# Nanobody mutations at the interface with a Rickettsia AsnC/Lrp domain protein

The target is the transcription regulator AsnC/Lrp ligand binding domain-containing protein from Rickettsia.

Target sequence: MKKKENEQIYKTAFQGLSYIVIRFKKIDFDIILPFIKKFINLDKSCVHIYTDSFLVNIAIMIPELREKVIPFLKKTKSPYLKEIQALNH

Starting nanobody (both chains numbered sequentially): QVQLVESGGGLVQPGGSLRLSCAASGFTDDTENTAWFRQAPGKEREGVSWLFNGFGVTTYVDSVKDRFTISRHNANNTVYLQMNMLKPEDTAIYYCAATDNDGMRFFKSGYDYWGQGTQVTVSS

Co-folded model of the target and the binder:
Amino acid sequence: MKKKENEQIYKTAFQGLSYIVIRFKKIDFDIILPFIKKFINLDKSCVHIYTDSFLVNIAIMIPELREKVIPFLKKTKSPYLKEIQALNH
Amino acid sequence: QVQLVESGGGLVQPGGSLRLSCAASGFTDDTENTAWFRQAPGKEREGVSWLFNGFGVTTYVDSVKDRFTISRHNANNTVYLQMNMLKPEDTAIYYCAATDNDGMRFFKSGYDYWGQGTQVTVSS
Repeated sequence: MKKKENEQIYKTAFQGLSYIVIRFKKIDFDIILPFIKKFINLDKSCVHIYTDSFLVNIAIMIPELREKVIPFLKKTKSPYLKEIQALNH
Repeated sequence: QVQLVESGGGLVQPGGSLRLSCAASGFTDDTENTAWFRQAPGKEREGVSWLFNGFGVTTYVDSVKDRFTISRHNANNTVYLQMNMLKPEDTAIYYCAATDNDGMRFFKSGYDYWGQGTQVTVSS
């Protein structure tokens, strides 16, 4: 019960952050960076999926952060890494 | 089984309007994400507009922002793309795409279901 609630909280938090990125096309990367590093290192596949989706949305919506995000997309083994890298052209 | 059927394409003059429809059937719930993509002659298929139903979020590429509006009509399970102030560069085959996967997906590789497309031609 508490384990499933925690996964839902992580899902909701990252999807909400993705909404903010899509709507406002801005985010303070220095503020979110510790959270990205924490969640990338958790041994939970659902957390990796939501973290990857959020990073992909940053890379799409905020071009000036794209190069900062790419190393994390490599760590998550993002299925969208090639498509993100193609956006630099 | 999931089916997407586009309609509403045609020939219009520059400055004209069209409304595209994407009728969806076979989904098990109404939380799916829907997008419009287009493919101009000699170009790759590119995203145009996205509707992320779970959050009620819509977004657009900059070239169509303020001219195109994506909307969903739940009573008939249809997604619309209202296209106003059409330009010759909007000429393309327009495809409806959908996915029931979580997340806000922008790339064509994130969409599982596709219509056959409807032609939009903007010419004087």

All structures and binding effects here are computed predictions, not laboratory measurements.

## The CDR3 aromatics and their neighbors

The first variant combines F106Y, F107K and S109G in the nanobody's CDR3, and it ranks lower than the starting design. Originally, F106 lies against target I22, N57, I60 and M61, F107 rests on target I60, Y80, E83 and I84, and S109 hydrogen bonds to target E83. The variant cannot be placed reliably, so its contacts are unknown. Adding a hydroxyl and a charge to a largely nonpolar patch may be costly, but the three mutations cannot be judged separately.

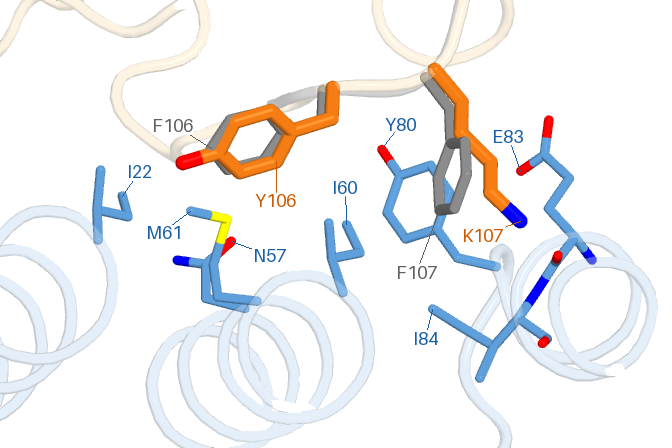
F106Y and F107K overlaid on the earlier pose near target I22, I60, M61 and Y80, with old side chains gray, new ones orange and target residues blue. Here and below, any dashes link polar atoms that lie close in one sampled model; only those that persist from model to model count as bonds in the text.

Pairing V57P in CDR2 with F107Q is predicted to be harmful. Binder V57 touches target Y19 in the starting design, while this variant has no dependable pose. Proline could distort CDR2, and glutamine offers target I60 and I84 less hydrophobic surface than a phenyl ring. Either could be responsible.

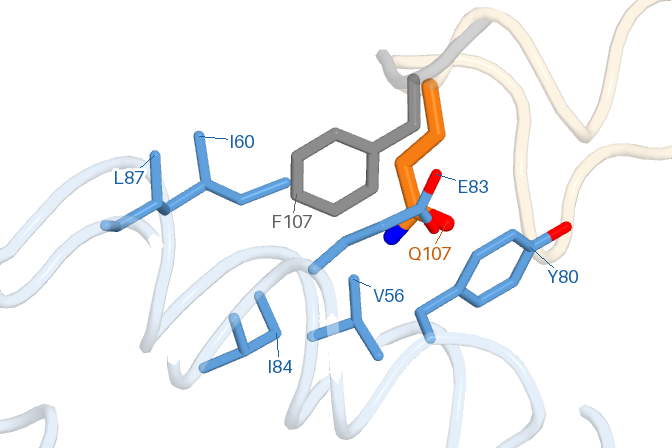
F107Q overlaid on the earlier pose, with target I60, Y80, E83 and I84.

With R105L and F106H, the nanobody is predicted to bind more weakly, and the starting design remains the current lead. Leucine cannot make the hydrogen bond that R105 gives target Y80, and histidine is smaller and more polar than the ring it replaces beside target I22, I60 and M61. The pose is again too uncertain to say which change matters.

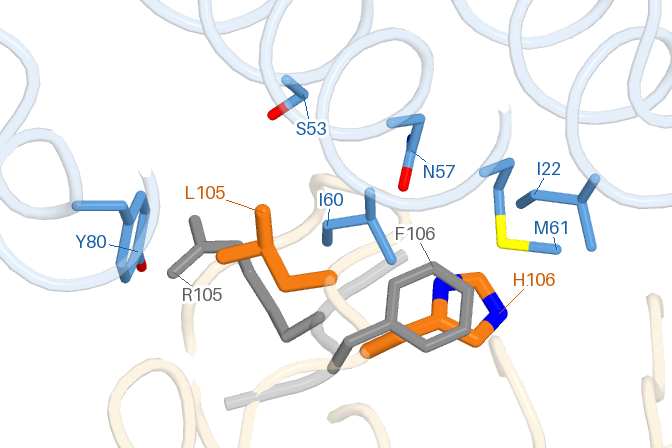
R105L and F106H, with target I22, I60, M61 and Y80.

## CDR3 along target Q15–I22 and P79–E83

Next come M104F and S109R, and this variant ranks far higher. Binder F104 keeps the methionine's contacts with target S18, Y19 and I22 and also reaches Q15, so a broad, rigid ring seems to suit this helix face. Where S109 offers target E83 a hydrogen bond, R109 forms a salt bridge. It also lies along target P79 and Y80 and hydrogen bonds to the P79 backbone, using both its long stem and its charged tip.

In CDR2, V57 picks up target I22 as well. Both mutations look plausible contributors, and both carry forward in the current lead.

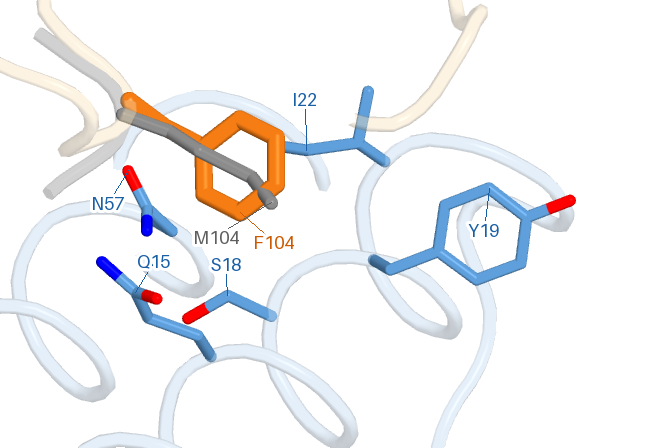
M104F, with target Q15, S18, Y19 and I22.

G110D on its own is predicted to be helpful. The glycine has no stable contact with the target, whereas the aspartate sits against target Y80 and hydrogen bonds to it. A carboxylate is a good acceptor for a tyrosine hydroxyl, which likely explains some of the gain. Binder R105 also acquires a hydrogen bond to target S53. D110 joins the current lead.

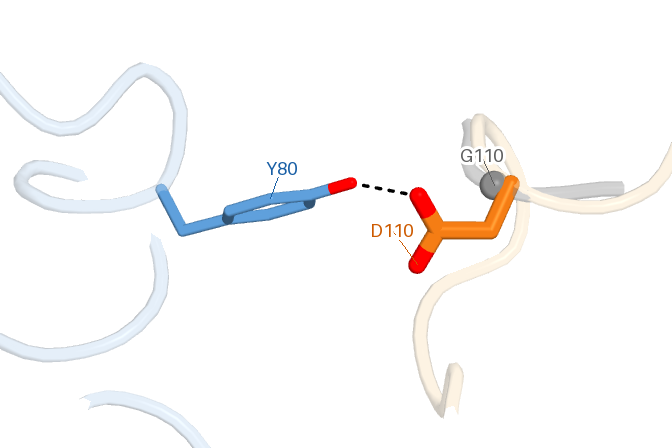
G110D, with target Y80.

## CDR2 around target Y19, with nearby CDR3 positions

F55D with V57L is predicted to be harmless but no improvement, so the current lead stays. Binder F55 by now touches target Q15 and Y19, and the aspartate keeps only Y19. The longer L57 retains target Y19 and I22 and extends to R23, while binder R105 loses its bond to target S53. Gains and losses may cancel, or both mutations may matter little.

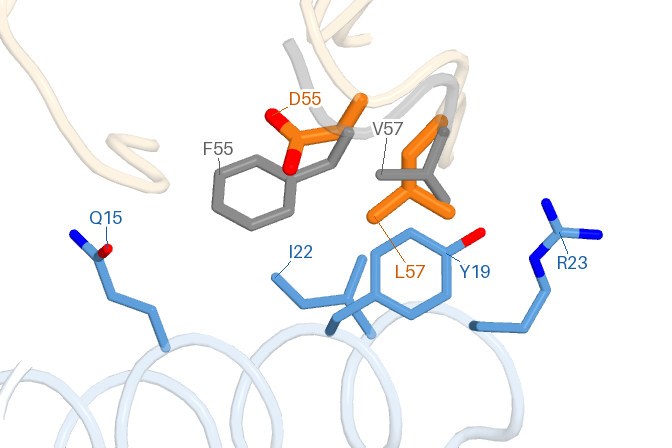
F55D and V57L, with target Q15, Y19, I22 and R23.

A variant carrying F55M, D102S and G103A ranks far lower. Binder D102 normally forms a salt bridge with target K11 and a backbone hydrogen bond with Q15. Serine loses both and only grazes Q15. A103 gives up the glycine's marginal contact with that residue, and M55 holds target Y19 but not Q15.

Binder V57 does reach target R23, but this end of the interface looks loosened overall. The missing salt bridge is a natural suspect, although D102S is not tested alone.

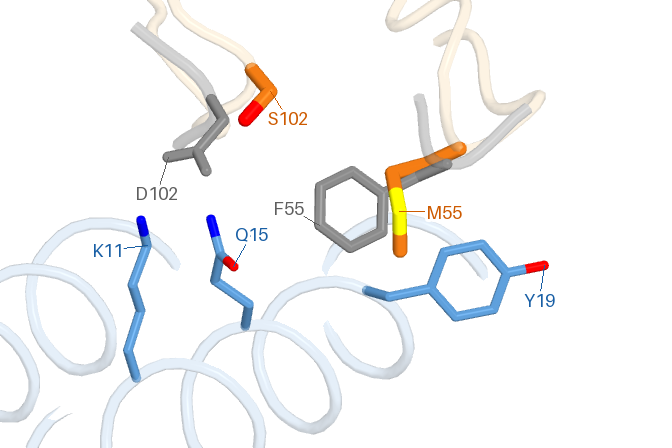
F55M and D102S, with target K11, Q15 and Y19.

F55I alone is predicted to bind much more weakly. The isoleucine meets target Y19 without reaching Q15, and binder R105 loses its bond to target S53. Those same losses appear in the F55D/V57L variant at no net cost, so the contacts do not explain the size of the drop. Isoleucine's branching near the backbone may fit this loop poorly. Hydrophobicity alone is evidently not enough here.

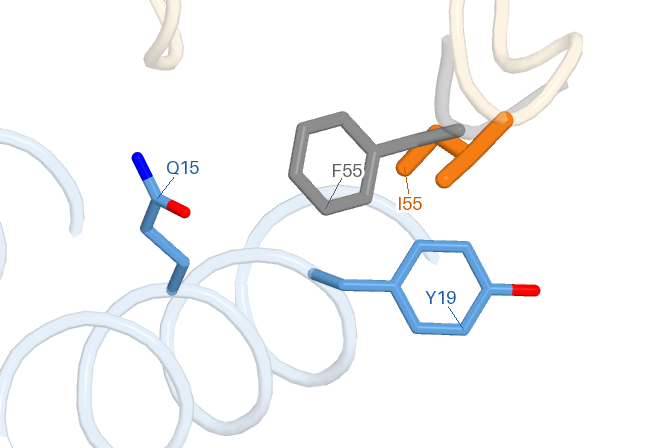
F55I, with target Q15 and Y19.

V57L returns alongside D100E and R105K, and the combination is predicted to bind more tightly. L57 again adds target R23 to Y19 and I22, plausibly because leucine reaches further along the helix than valine. Binder position 100 has no lasting target contact with either acid. K105 keeps the arginine's hydrogen bond to target S53 but drops the one to Y80.

The leucine is the most visible gain, though it cannot be credited separately. All three mutations enter the current lead, in which binder F55 touches only target Y19.

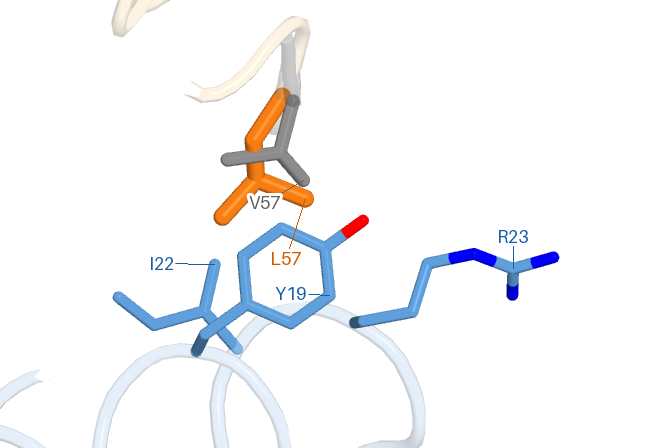
V57L, with target Y19, I22 and R23.

T59P ranks about level with the current lead and is not kept. The threonine touches target I22, and the proline touches both I22 and M61. This CDR2 position seems to tolerate a small nonpolar ring, but an added contact need not improve predicted binding.

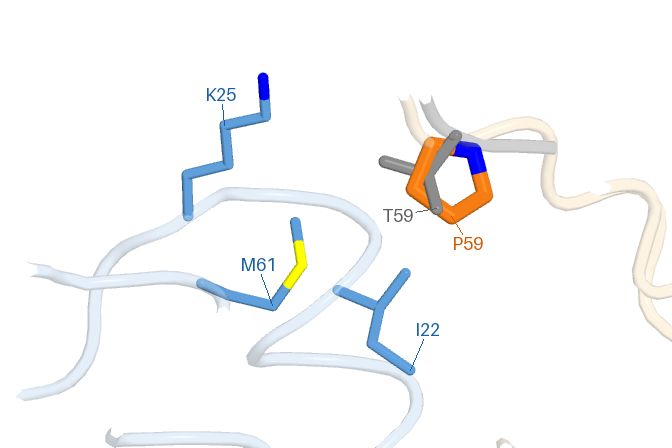
T59P, with target I22, K25 and M61.

## The CDR3 core against target I22, I60 and M61

Together, F55Y, F106W and D110L are predicted to be harmful. Y55 stays on target Y19 and adds a hydrogen bond to Q15. W106 keeps the phenylalanine's contacts with target I22, I60 and M61 and adds a hydrogen bond to N57. L110 still touches target Y80 but cannot hydrogen bond to it.

Elsewhere, binder F52 gains target I22, but F104 loses target Q15 and Y19, and F107 loses target I84. The bulkier tryptophan may be displacing its neighbors, with the new polar contacts failing to make up for poorer packing.

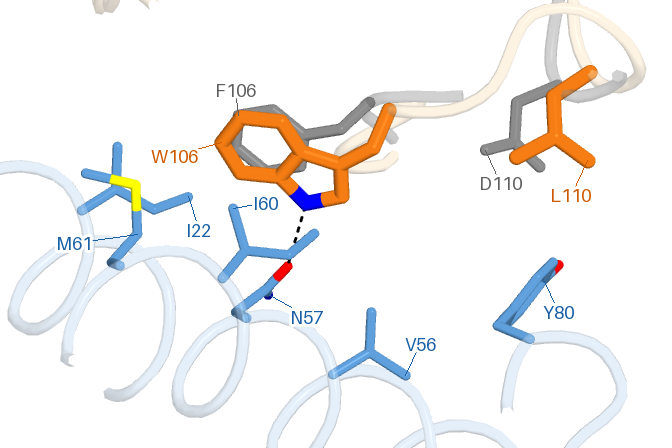
F106W and D110L, with target I22, N57, I60, M61 and Y80.

Predicted binding is much weaker for L57G, F106Y and D110T. Glycine gives up the leucine's hold on target Y19, I22 and R23. Y106 keeps only target I60, and T110 touches target Y80 without the aspartate's hydrogen bond. Although binder F52 meets target I22, F104 comes away from Q15, S18 and Y19. With losses so widespread, no single mutation can take the blame.

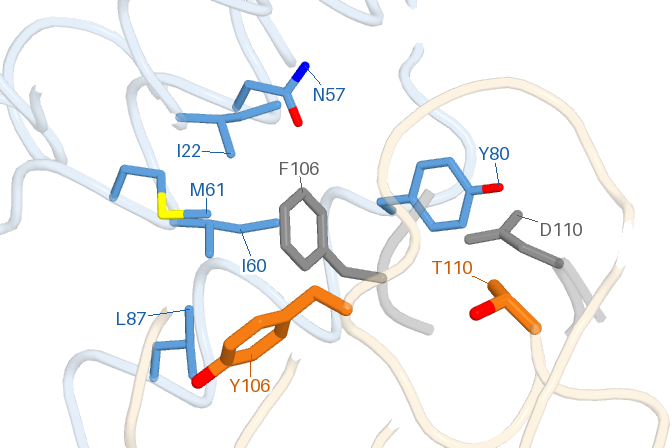
F106Y and D110T, with target I22, I60, M61 and Y80.

The variant with T59M, F104I and F107N ranks far below the current lead. It yields no trustworthy pose, so only the old contacts offer clues. Binder T59 touches target I22, F104 covers the helix face from Q15 to I22, and F107 bridges target I60, Y80, E83 and I84. Replacing both rings with smaller side chains, one of them polar, probably removes much of the hydrophobic core.

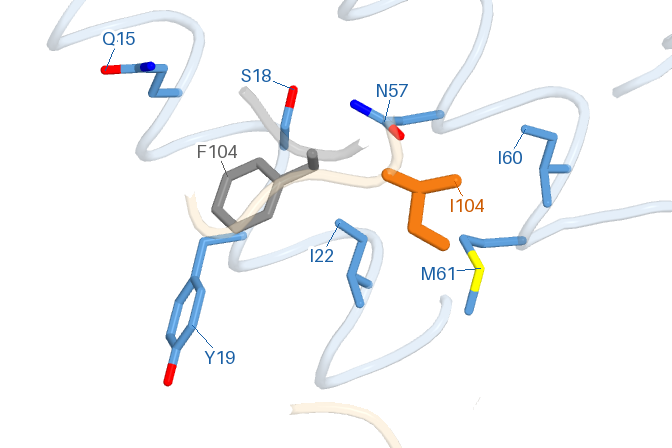
F104I, with target Q15, S18, Y19 and I22.

F55Y, F104V and D110R together are predicted to be very harmful. Y55 still meets target Y19, R110 preserves both the contact and the hydrogen bond with target Y80, and binder F52 gains target I22. The striking difference is at position 104, where valine leaves the Q15–I22 face for target S53, V56 and Y80. That suggests a rearranged binding mode, perhaps because valine is too small to anchor the loop. The charge reversal at 110 could also contribute.

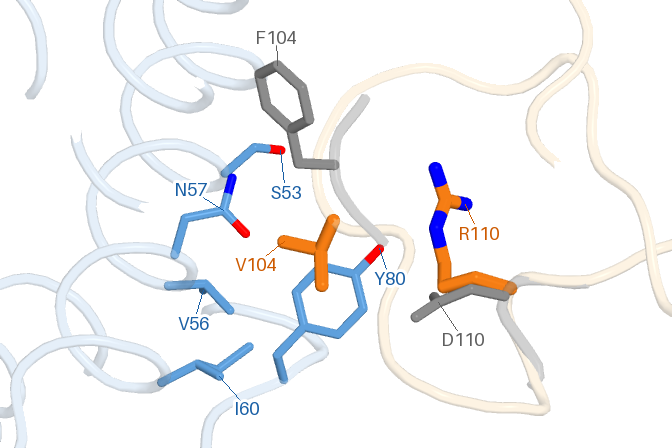
F104V and D110R, with the old binder overlaid on the new pose near target S53, V56 and Y80.

## Binder positions 106 and 110

The single mutation F106L ranks lower. Leucine touches the same target residues as phenylalanine, namely I22, I60 and M61. Binder T59 even gains target M61, and the F104 backbone hydrogen bonds to target N57. These contacts do not account for the decline, though a flat ring may fill the space more snugly.

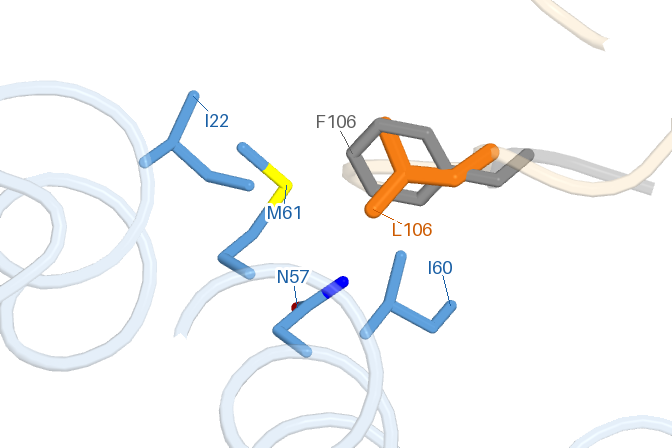
F106L, with target I22, N57, I60 and M61.

Combining F106L with D110E is predicted to bind much more weakly than the current lead. L106 keeps the same partners, and E110 touches and hydrogen bonds to target Y80 just as aspartate does. Binder F52 gains target I22, R109 lies against target E83, and the F104 backbone again bonds to target N57.

Since the drop exceeds that for F106L alone, D110E appears to add its own penalty, at least in this background. No lost contact explains it, but glutamate's extra length and flexibility may make the same bond more costly to hold.

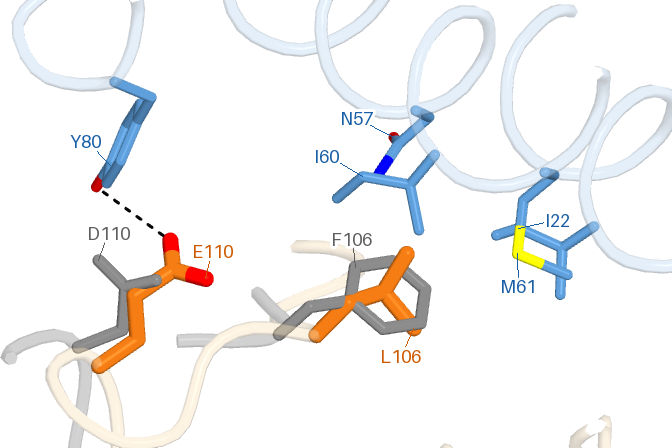
F106L and D110E, with target I22, I60, M61 and Y80.

By itself, F106Y is predicted to be harmful. The tyrosine keeps target I60 and M61 and now touches and hydrogen bonds to N57, but it leaves I22. Binder T59 gains target M61 and a hydrogen bond to K25, while F107 loses target I84. Accommodating the hydroxyl seems to shift the ring, trading hydrophobic packing for polar contacts.

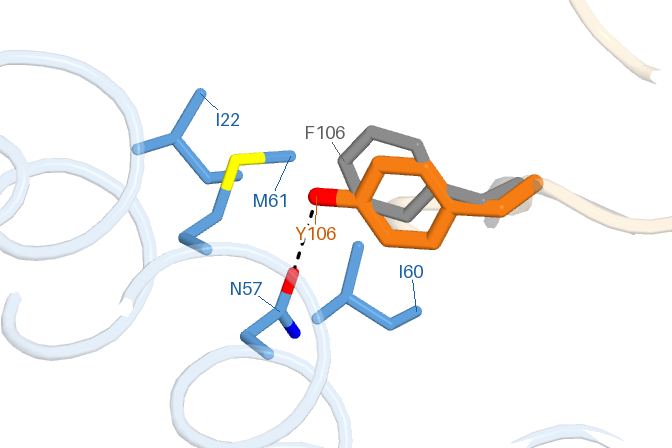
F106Y, with target I22, N57, I60 and M61.

## What this target wants from a binder

The best design carries V57L, D100E, M104F, R105K, S109R and G110D. It ranks far higher than the start, and its interface is predicted with confidence.

Final sequence: QVQLVESGGGLVQPGGSLRLSCAASGFTDDTENTAWFRQAPGKEREGVSWLFNGFGLTTYVDSVKDRFTISRHNANNTVYLQMNMLKPEDTAIYYCAATENDGFKFFKRDYDYWGQGTQVTVSS

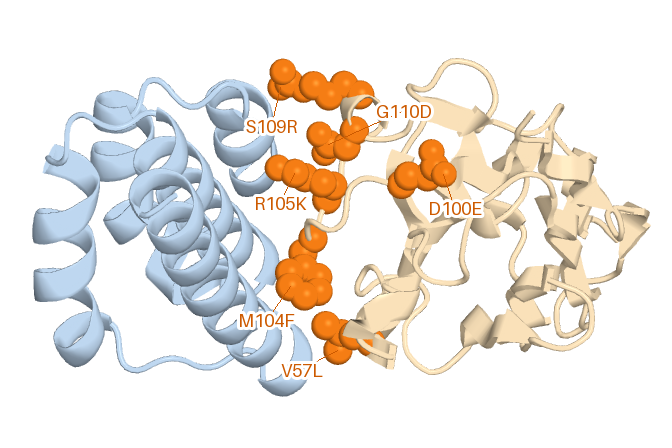
The final complex, with the target pale blue, the binder pale orange and side chains that differ from the start as orange spheres.

The predictions favor a core of three CDR3 phenylalanines: F104 on target Q15, S18, Y19 and I22, F106 on I22, I60 and M61, and F107 on I60, Y80, E83 and I84. The evidence is clearest at 106, where leucine and tyrosine each rank lower alone. Positions 104 and 107 change only alongside other mutations. In CDR2, the favored design has F55 against target Y19 and L57 spanning Y19, I22 and R23, while position 59 accepts threonine or proline.

Around that core, the predictions favor charged side chains with specific partners: D102 for target K11, K105 for S53, R109 for E83 and the P79 backbone, and a short acid at 110 for Y80. They argue against isoleucine at 55 and, less directly, against shrinking 104, making 107 polar, or replacing either aspartate at 102 and 110. Above all, they disfavor new hydrogen bonds that come at the expense of the aromatic packing.